Designing a minibinder against a Bacillaceae SLAP domain-containing protein

A tryptophan on a helix is the landmark of this site on a SLAP domain-containing protein from Bacillaceae. Charged helical side chains lie nearby, along with a largely nonpolar patch of strands.

The target sequence: MTLLFEEKWDRTIAPRDRQMFQTIYEQNPIEKGRLKFVPVRAAFNHQGCVLASVCILNGTEDWLLQDRLLYYKEKDDVVAKERFTHDLIIPSMTAVPWTFIYHPNSFIQPPSLHNWDISL

The 65-residue starting binder: VSEELYKKAEKELEKKAKEVAKKLGVDKVKAYITGVEEENGMLVVSVVFDDGDVQILNTVKAPIN

Here is the predicted structure of the unmutated complex.
């Protein structure tokens, strides 16, 4: 299991956040053949957007985060969907934390930020 | 959180963002506030630093006074 940009993370991460991510990775080993989004935290910003932070765990072949429609769900309800394009390739068997920003115009219903996940 | 604490969080993040940019060897990073709390006389700011290539989740603490 490889952590994308681990060196940059080590230079800047606060001790509290380092411990949190270590626990997440220990509890969520990368499964071959599976792409998984592990919830970390979600919050509203002052503009009403939902900032949903996940750990992306890629057990598939190299995965490109470009032109991807991603669903923000709460208790199996689709709450928001938005198309994301970033200049990011996640190698096979690699994990990377990432924050997806869902704008209010993408809300299908009001977000509660409870029991949420992100999926394809 | 109060508007006063949120503005203080923004000022603290301006300073921290410069430190993070220097550590990463880039000119500038963006900072997205994902939470502002008060804990034991400390301002606790949950943030995402984005250097255009990598997003780094972080927590910034500062004295309130």
């Amino acid at each position: 299991m490889t952590l994308l940009f681990e060196e940059k993370w080590d230079r800047t991460i606060a001790p509290r956040d380092r411990q949190m991510f270590q626990t997440i990775y220990e509890q969520n080993p990368i499964e071959k053949g599976r792409l998984k989004f592990v919830p970390v935290r979600a919050a509203f910003n002052h503009q009403g957007c939902v900032l949903a932070s996940v750990c992306i765990l890629n057990g598939t072949e190299d995965w490109l985060l470009q032109d991807r429609l991603l669903y923000y769900k709460e208790k199996d309800d689709v709450v928001a969907k938005e198309r994301f394009t970033h200049d990011l390739i996640i190698p096979s068997m690699t994990a990377v934390p990432w924050t997806f920003i869902y704008h209010p115009n993408s809300f299908i219903q009001p977000p509660s930020l409870h029991n949420w996940d992100i999926s394809l | 959180v109060s508007e006063e604490l949120y503005k203080k969080a923004e000022k603290e993040l301006e300073k921290k963002a410069k430190e993070v940019a220097k550590k990463l060897g880039v000119d500038k990073v963006k900072a997205y506030i994902t939470g502002v709390e008060e804990e034991n006389g400390m301002l606790v700011v949950s943030v995402v630093f984005d250097d255009g290539d990598v997003q780094i989740l972080n927590t910034v603490k500062a004295p309130i006074n």

All structures here are models, and every effect on binding is a computed judgment of the modelled interface, with nothing measured. Below, positions belong to the binder, while residues named by letter and number are the target's unless marked otherwise. The binder initially docks mainly through its third strand, which reaches W9, D17 and T99. Each step is compared with the working design, the best so far.

Step 1. The edits are K to W at position 23, N to S at position 58 and T to L at position 59. The old residues hydrogen bond to R11, the backbone of T12 and A14, and D17, respectively. Predicted binding is weaker. No reliable pose emerges, so lost hydrogen bonds are only a possible cause.

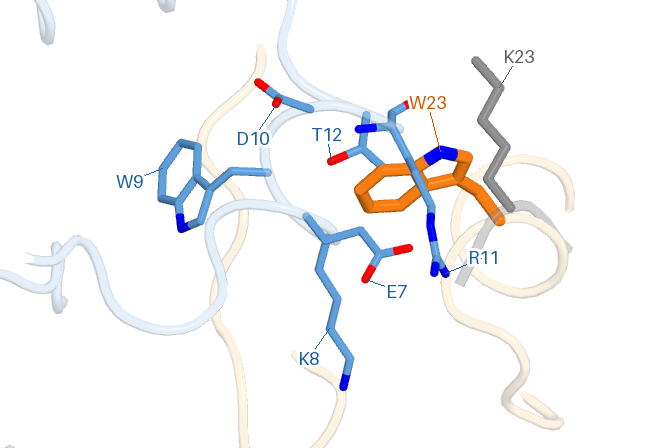
K to W at position 23, overlaid on the earlier pose near R11 and T12, with the old side chain gray, the new one orange and target residues blue. These views use one predicted model apiece and draw its polar contacts as dashes; the text goes by what most predictions agree on, which may be fewer bonds.

Step 2. Next come I to V at position 33, S to G at position 46 and L to Q at position 57. The first two residues graze L51 and R41, while the leucine rests against W9, F21 and S53. The calculation disfavors the set and cannot place the binder with confidence. A polar glutamine may suit those aromatic neighbors poorly.

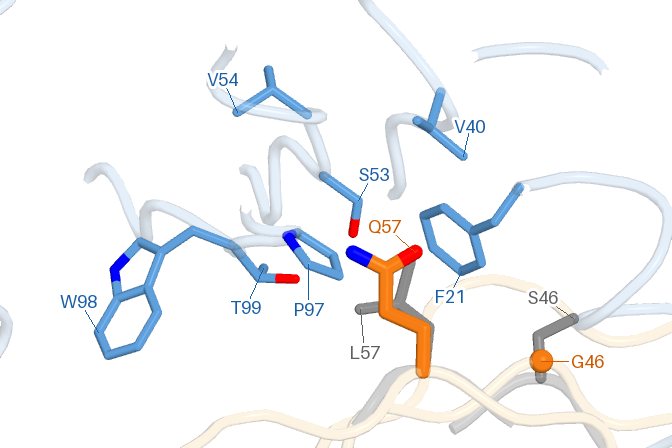
L to Q at position 57 and S to G at position 46, with F21 and S53.

Step 3. This step combines V to I at position 54, Q to E at position 55 and T to S at position 59. The valine touches F5 and K8, the glutamine W98 and T99, and the threonine hydrogen bonds to D17. Predicted binding is much stronger, and this becomes the working design. Isoleucine lies against K8 and W98, glutamate reaches T99 and I101, and serine keeps the bonding to D17. Binder Y32 and T34 also pick up N45 and A43, suggesting a better overall seating that no single edit can claim.

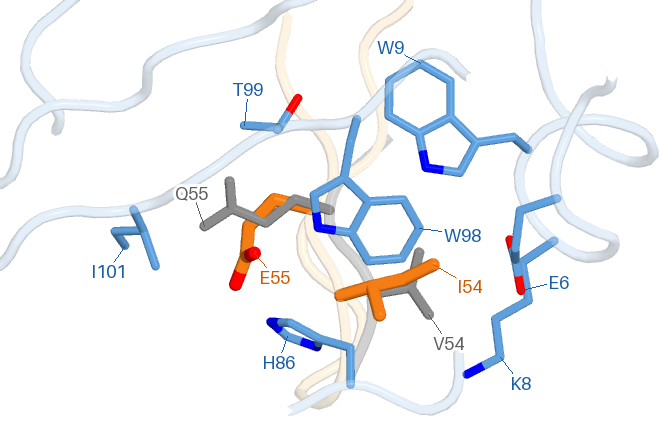
Q to E at position 55 and V to I at position 54 near K8, W98 and I101, with the old binder overlaid on the new pose.

Step 4. Three strand neighbors change: E to Q at position 55, I to V at position 56 and L to F at position 57. Beforehand they cover T99 and I101; K8 and W9; and W9, D17, M20 and F21. The combination is predicted to be very damaging. Glutamine returns to W98, valine shifts to T12 and I13, and phenylalanine leans toward R41 and P97. Leaving W9 is a plausible cost.

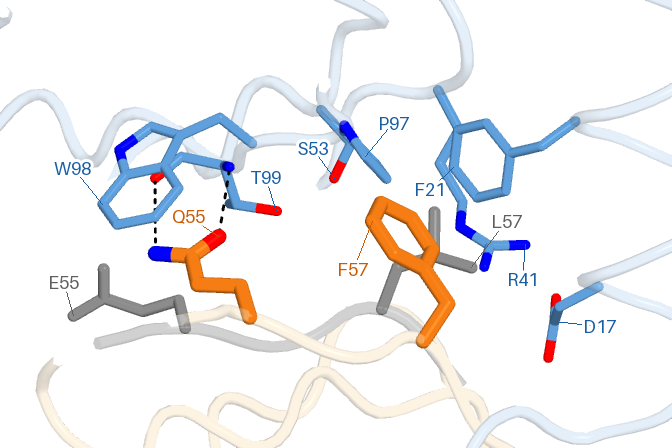
L to F at position 57 and E to Q at position 55, with F21, R41 and W98.

Step 5. Here we have L to I at position 24, E to N at position 55 and S to R at position 59, replacing contacts with K8 and T12, T99 and I101, and D17. The variant is predicted to bind far more weakly. Isoleucine trades T12 for W9, and asparagine misses I101. Arginine forms a salt bridge with D17 but sits close to R16 and R41, whose positive charges probably repel it.

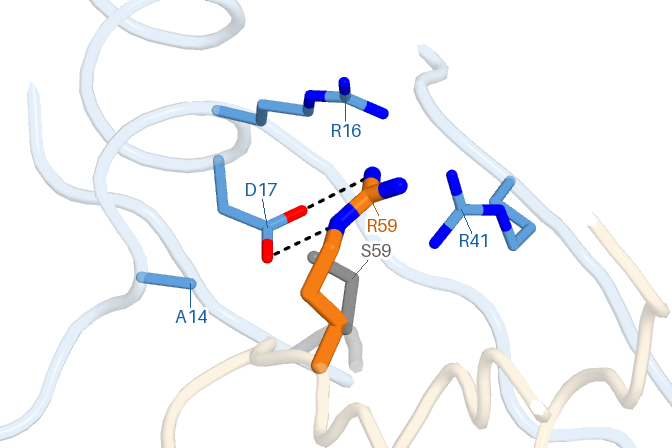
S to R at position 59 among R16, D17 and R41.

Step 6. The edits are E to Y at position 39, E to S at position 55 and L to W at position 57. These residues pair with R16, touch T99 and I101, and occupy the W9/F21 pocket, respectively. They are strongly disfavored by the calculation. The binder docks differently, with tyrosine at D62, serine at D17 and tryptophan toward W98 and T99. Tryptophan may be too large for the original pocket.

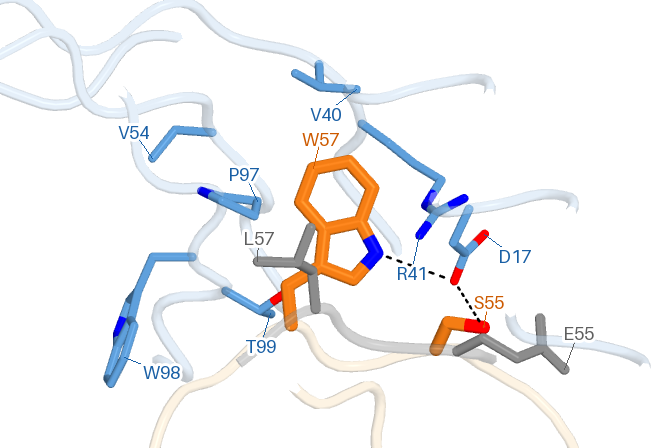
L to W at position 57 and E to S at position 55 near D17, W98 and T99, with the old binder overlaid on the new pose.

Step 7. Take I to R at position 33, which only brushes F44, E to R at position 39, which pairs with R16, and L to F at position 57, in the pocket. Predicted binding is much weaker, with no dependable pose. Reversing the charge opposite R16 is a reasonable suspect.

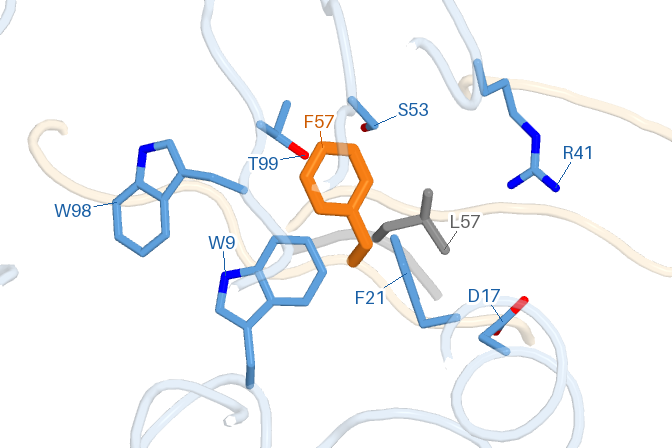
L to F at position 57, overlaid on the earlier pose near W9 and F21.

Step 8. Now come V to I at position 36, E to L at position 55 and K to E at position 61. The valine has no lasting contact, the glutamate lies on T99 and I101, and the lysine sits near the like-charged R16. The set is predicted to be advantageous and is carried forward as the working design. Position 36 stays uninvolved, leucine covers T99 and I101, and the new glutamate forms a salt bridge with R16. Both nonpolar packing and turning repulsion into attraction could contribute.

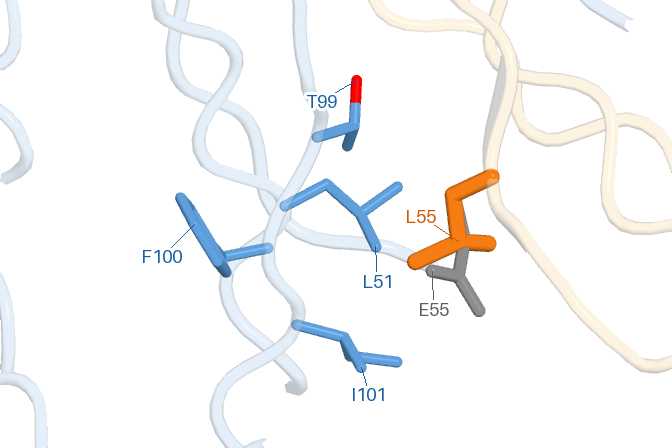
E to L at position 55 beside T99 and I101.

Step 9. This step tries L to E at position 24, I to W at position 56 and S to K at position 59. The leucine touches K8 and T12, the isoleucine K8 and W9, and the serine D17. Together they are predicted to weaken binding greatly. Glutamate pairs with R11, tryptophan bonds to T12 and lysine pairs with D17. However, the binder's helix loses packing on T12 and the lysine approaches R41, which may outweigh those gains.

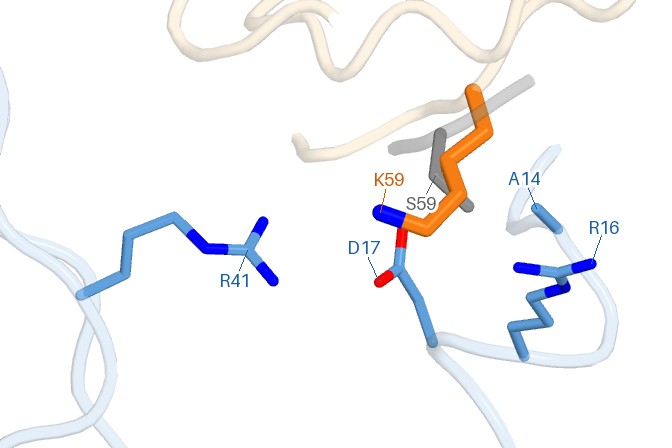
S to K at position 59 with R16, D17 and R41.

Step 10. The edits are L to N at position 24, L to I at position 57 and E to W at position 61, where the old residues meet K8 and T12, the pocket, and R16. Predicted binding is weaker. Isoleucine keeps the pocket contacts, but asparagine leaves T12 for R11 and tryptophan finds no steady partner. Those losses seem the likelier cause, even though binder E37 now pairs with R16.

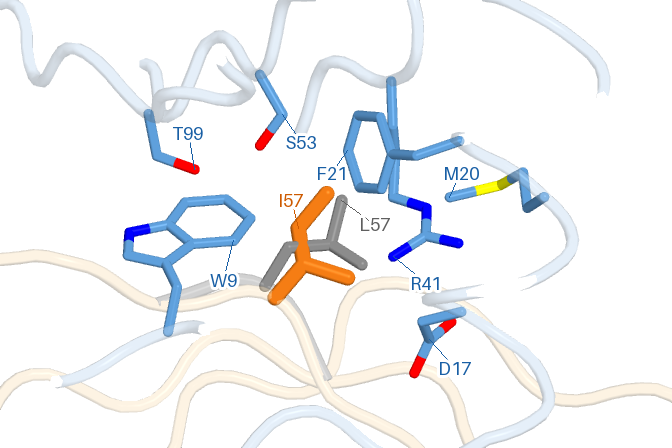
L to I at position 57 among W9, M20 and F21.

Step 11. Three polar residues change: N to G at position 58, S to I at position 59 and E to Y at position 61. They bond to the T12 and A14 backbone, D17 and R16, respectively. The result is predicted to be damaging. Glycine and tyrosine hardly reach the target, and isoleucine touches D17 without hydrogen bonding, so packing apparently cannot replace these polar links.

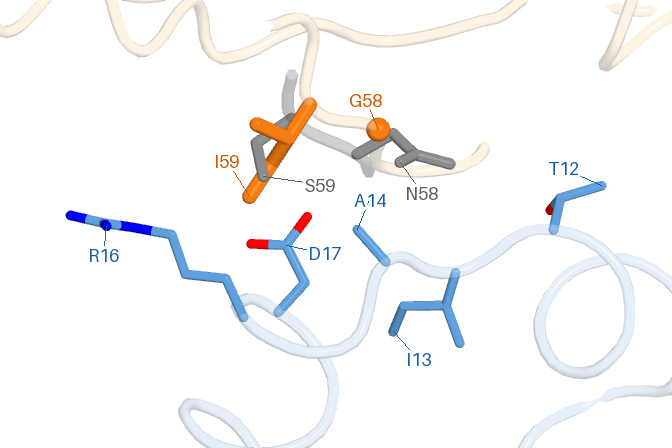
S to I at position 59 and N to G at position 58, with T12, A14 and D17.

Step 12. Next are D to A at position 51, I to V at position 54 and S to L at position 59. The aspartate pairs with K8, the isoleucine touches K8 and W98, and the serine bonds to D17. The calculation disfavors this variant. Valine retains both neighbors, but alanine loses the salt bridge and leucine touches only R16. Binder L57 also slips off D17 and M20, perhaps displaced by the bulkier position 59.

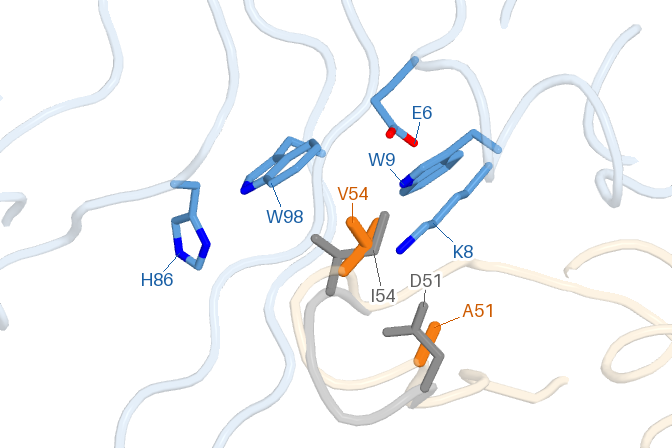
I to V at position 54 and D to A at position 51, with K8 and W98.

Step 13. All together, the edits are T to S at position 34, L to W at position 55 and S to Y at position 59, whose old partners are A43, T99 and I101, and D17. Predicted binding is far weaker. The new serine only skims A43, while tryptophan still covers T99 and I101. Tyrosine meets A14 and R16 instead of D17, probably the more serious loss.

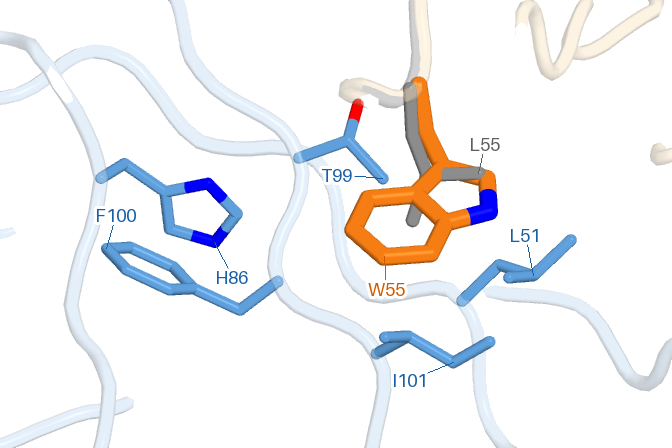
L to W at position 55 beside T99 and I101.

Step 14. This step makes K to H at position 16, L to W at position 24 and Y to L at position 32. The lysine grazes A14, the leucine touches K8 and T12, and the tyrosine spans N45, H46 and L51. The design is predicted to bind more weakly. Histidine has no stable contact, tryptophan adds a hydrogen bond to T12, and leucine falls short of L51. That gap may matter, as may binder D53 losing its salt bridge with K8.

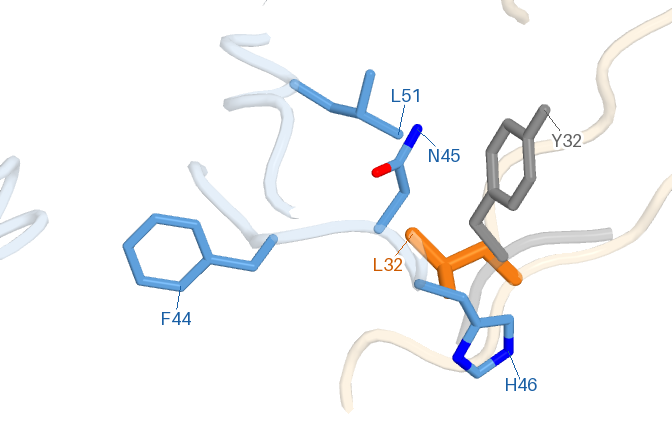
Y to L at position 32 with N45, H46 and L51.

Step 15. Consider E to V at position 39, N to V at position 58 and E to D at position 61. Both glutamates pair with R16, and the asparagine bonds to the T12 and A14 backbone. These edits are predicted to weaken binding. Aspartate preserves its salt bridge, but position 39 disengages and position 58 merely rests on T12. Binder L57 also leaves M20 and F21, suggesting a loosened strand.

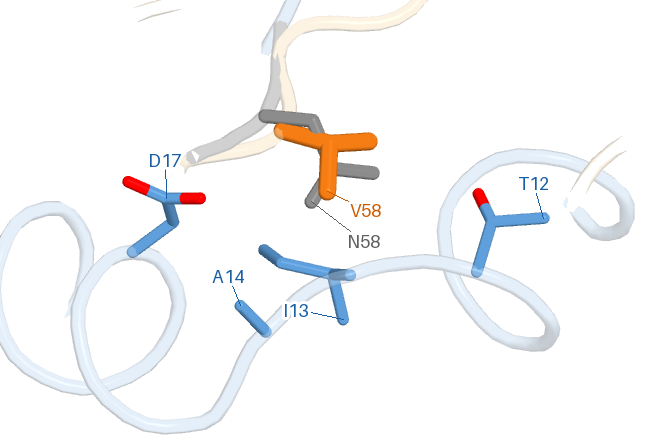
N to V at position 58 near T12 and A14.

Step 16. The edits are I to G at position 54, L to P at position 55 and N to K at position 65. The first two residues cover K8 and W98, and T99 and I101; the third has no regular partner. Predicted binding is weaker. Proline keeps its neighbors and lysine stays free, while glycine scarcely meets W98. Lost packing at position 54 is a likely cost, and both glycine and proline could unsettle the strand.

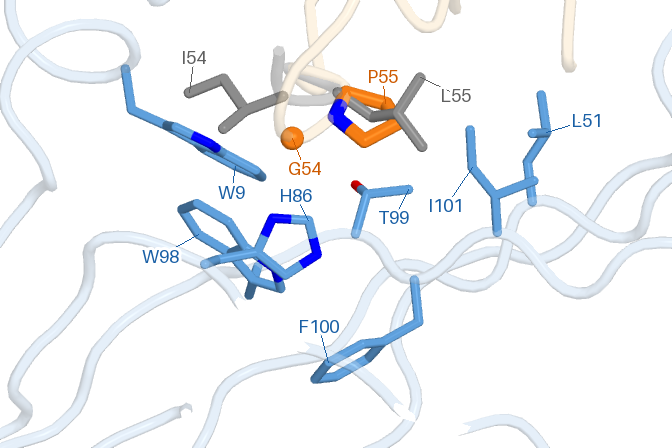
L to P at position 55 and I to G at position 54, with W98, T99 and I101.

Step 17. Now try S to E at position 46, V to I at position 48 and L to F at position 57, which touch R41, L51 and T99, and the pocket. The set is predicted to be tolerated, with essentially no change, and is not adopted. Glutamate pairs with R41, isoleucine keeps its contacts and phenylalanine fits against W9, M20 and F21. Phenylalanine therefore seems acceptable here, and its earlier results may reflect the accompanying edits.

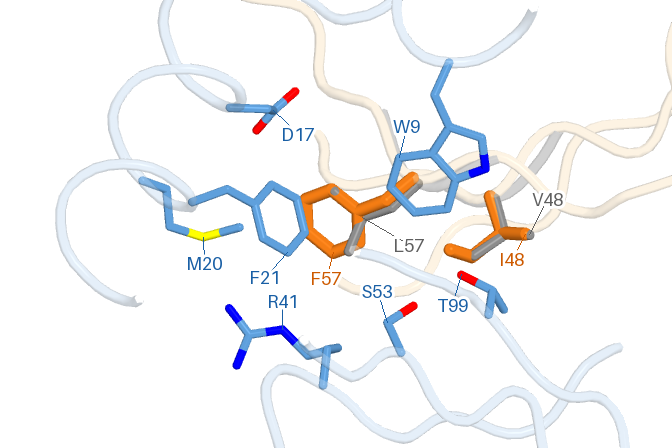
L to F at position 57 and V to I at position 48, with W9, F21 and T99.

Step 18. This step joins D to N at position 53, L to F at position 57 and S to M at position 59, whose old residues pair with K8, fill the pocket and bond to D17. The calculation strongly disfavors it. Phenylalanine stays in the pocket, but asparagine gives up the salt bridge and methionine bonds to D17 only through its backbone. Binder N58 also lets go of T12 and A14. These polar losses probably explain more than the ring does.

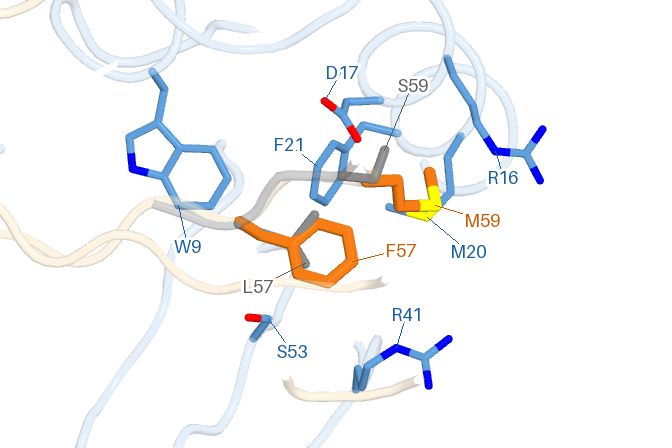
L to F at position 57 and S to M at position 59, with W9, D17 and F21.

Step 19. The edits are I to L at position 33, L to I at position 55 and S to K at position 59. The old residues brush F44, cover T99 and I101, and bond to D17. The variant is predicted to bind much more weakly. Position 33 makes no steady contact and position 55 keeps its partners. Lysine again pairs with D17 near R41, while binder L57 loses D17 and M20, so its size and charge are the likely problems.

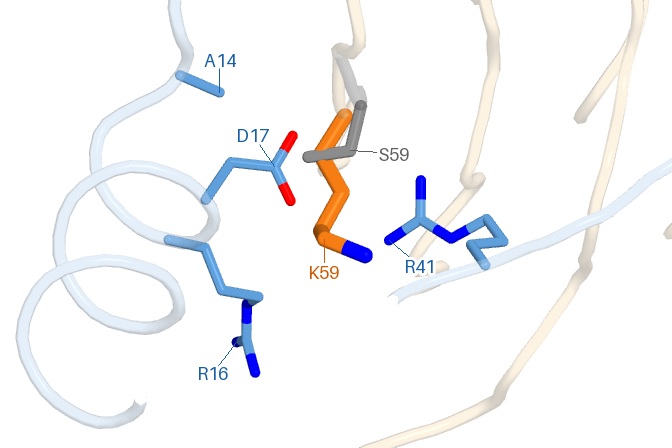
S to K at position 59 near R16, D17 and R41.

The best design overall comes from step 8 and includes the edits of step 3. It has a confidently modelled interface and is predicted to bind much more tightly than the start.

Its sequence: VSEELYKKAEKELEKKAKEVAKKLGVDKVKAYITGIEEENGMLVVSVVFDDGDILILNSVEAPIN

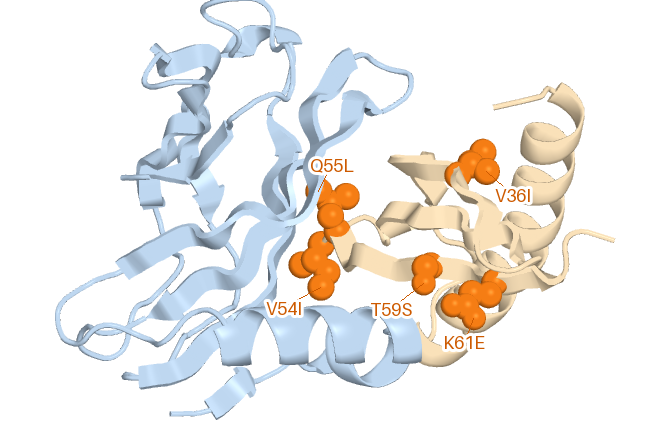
The final complex, with the target pale blue, the binder pale orange and side chains that differ from the start as orange spheres.

The predictions favor a binder whose third strand and adjoining loop carry the interface. They favor nonpolar side chains at positions 54 to 57: isoleucines against K8, W98 and W9, leucine over T99 and I101, and leucine, or possibly phenylalanine, in the W9/M20/F21 pocket. Position 58 does best as an asparagine bonding to the target backbone, and position 59 as a small serine bonding to D17. Around this core, the preference is for acids at positions 39 and 61 facing R16 and at positions 51 and 53 facing K8, with leucine at position 24 and tyrosine at position 32 packing along the edges.

Avoid bulky or positive residues at position 59, even when they pair with D17, and avoid stripping the acids or the packing at position 54. Since the edits always came in groups, these preferences are inferences from combinations.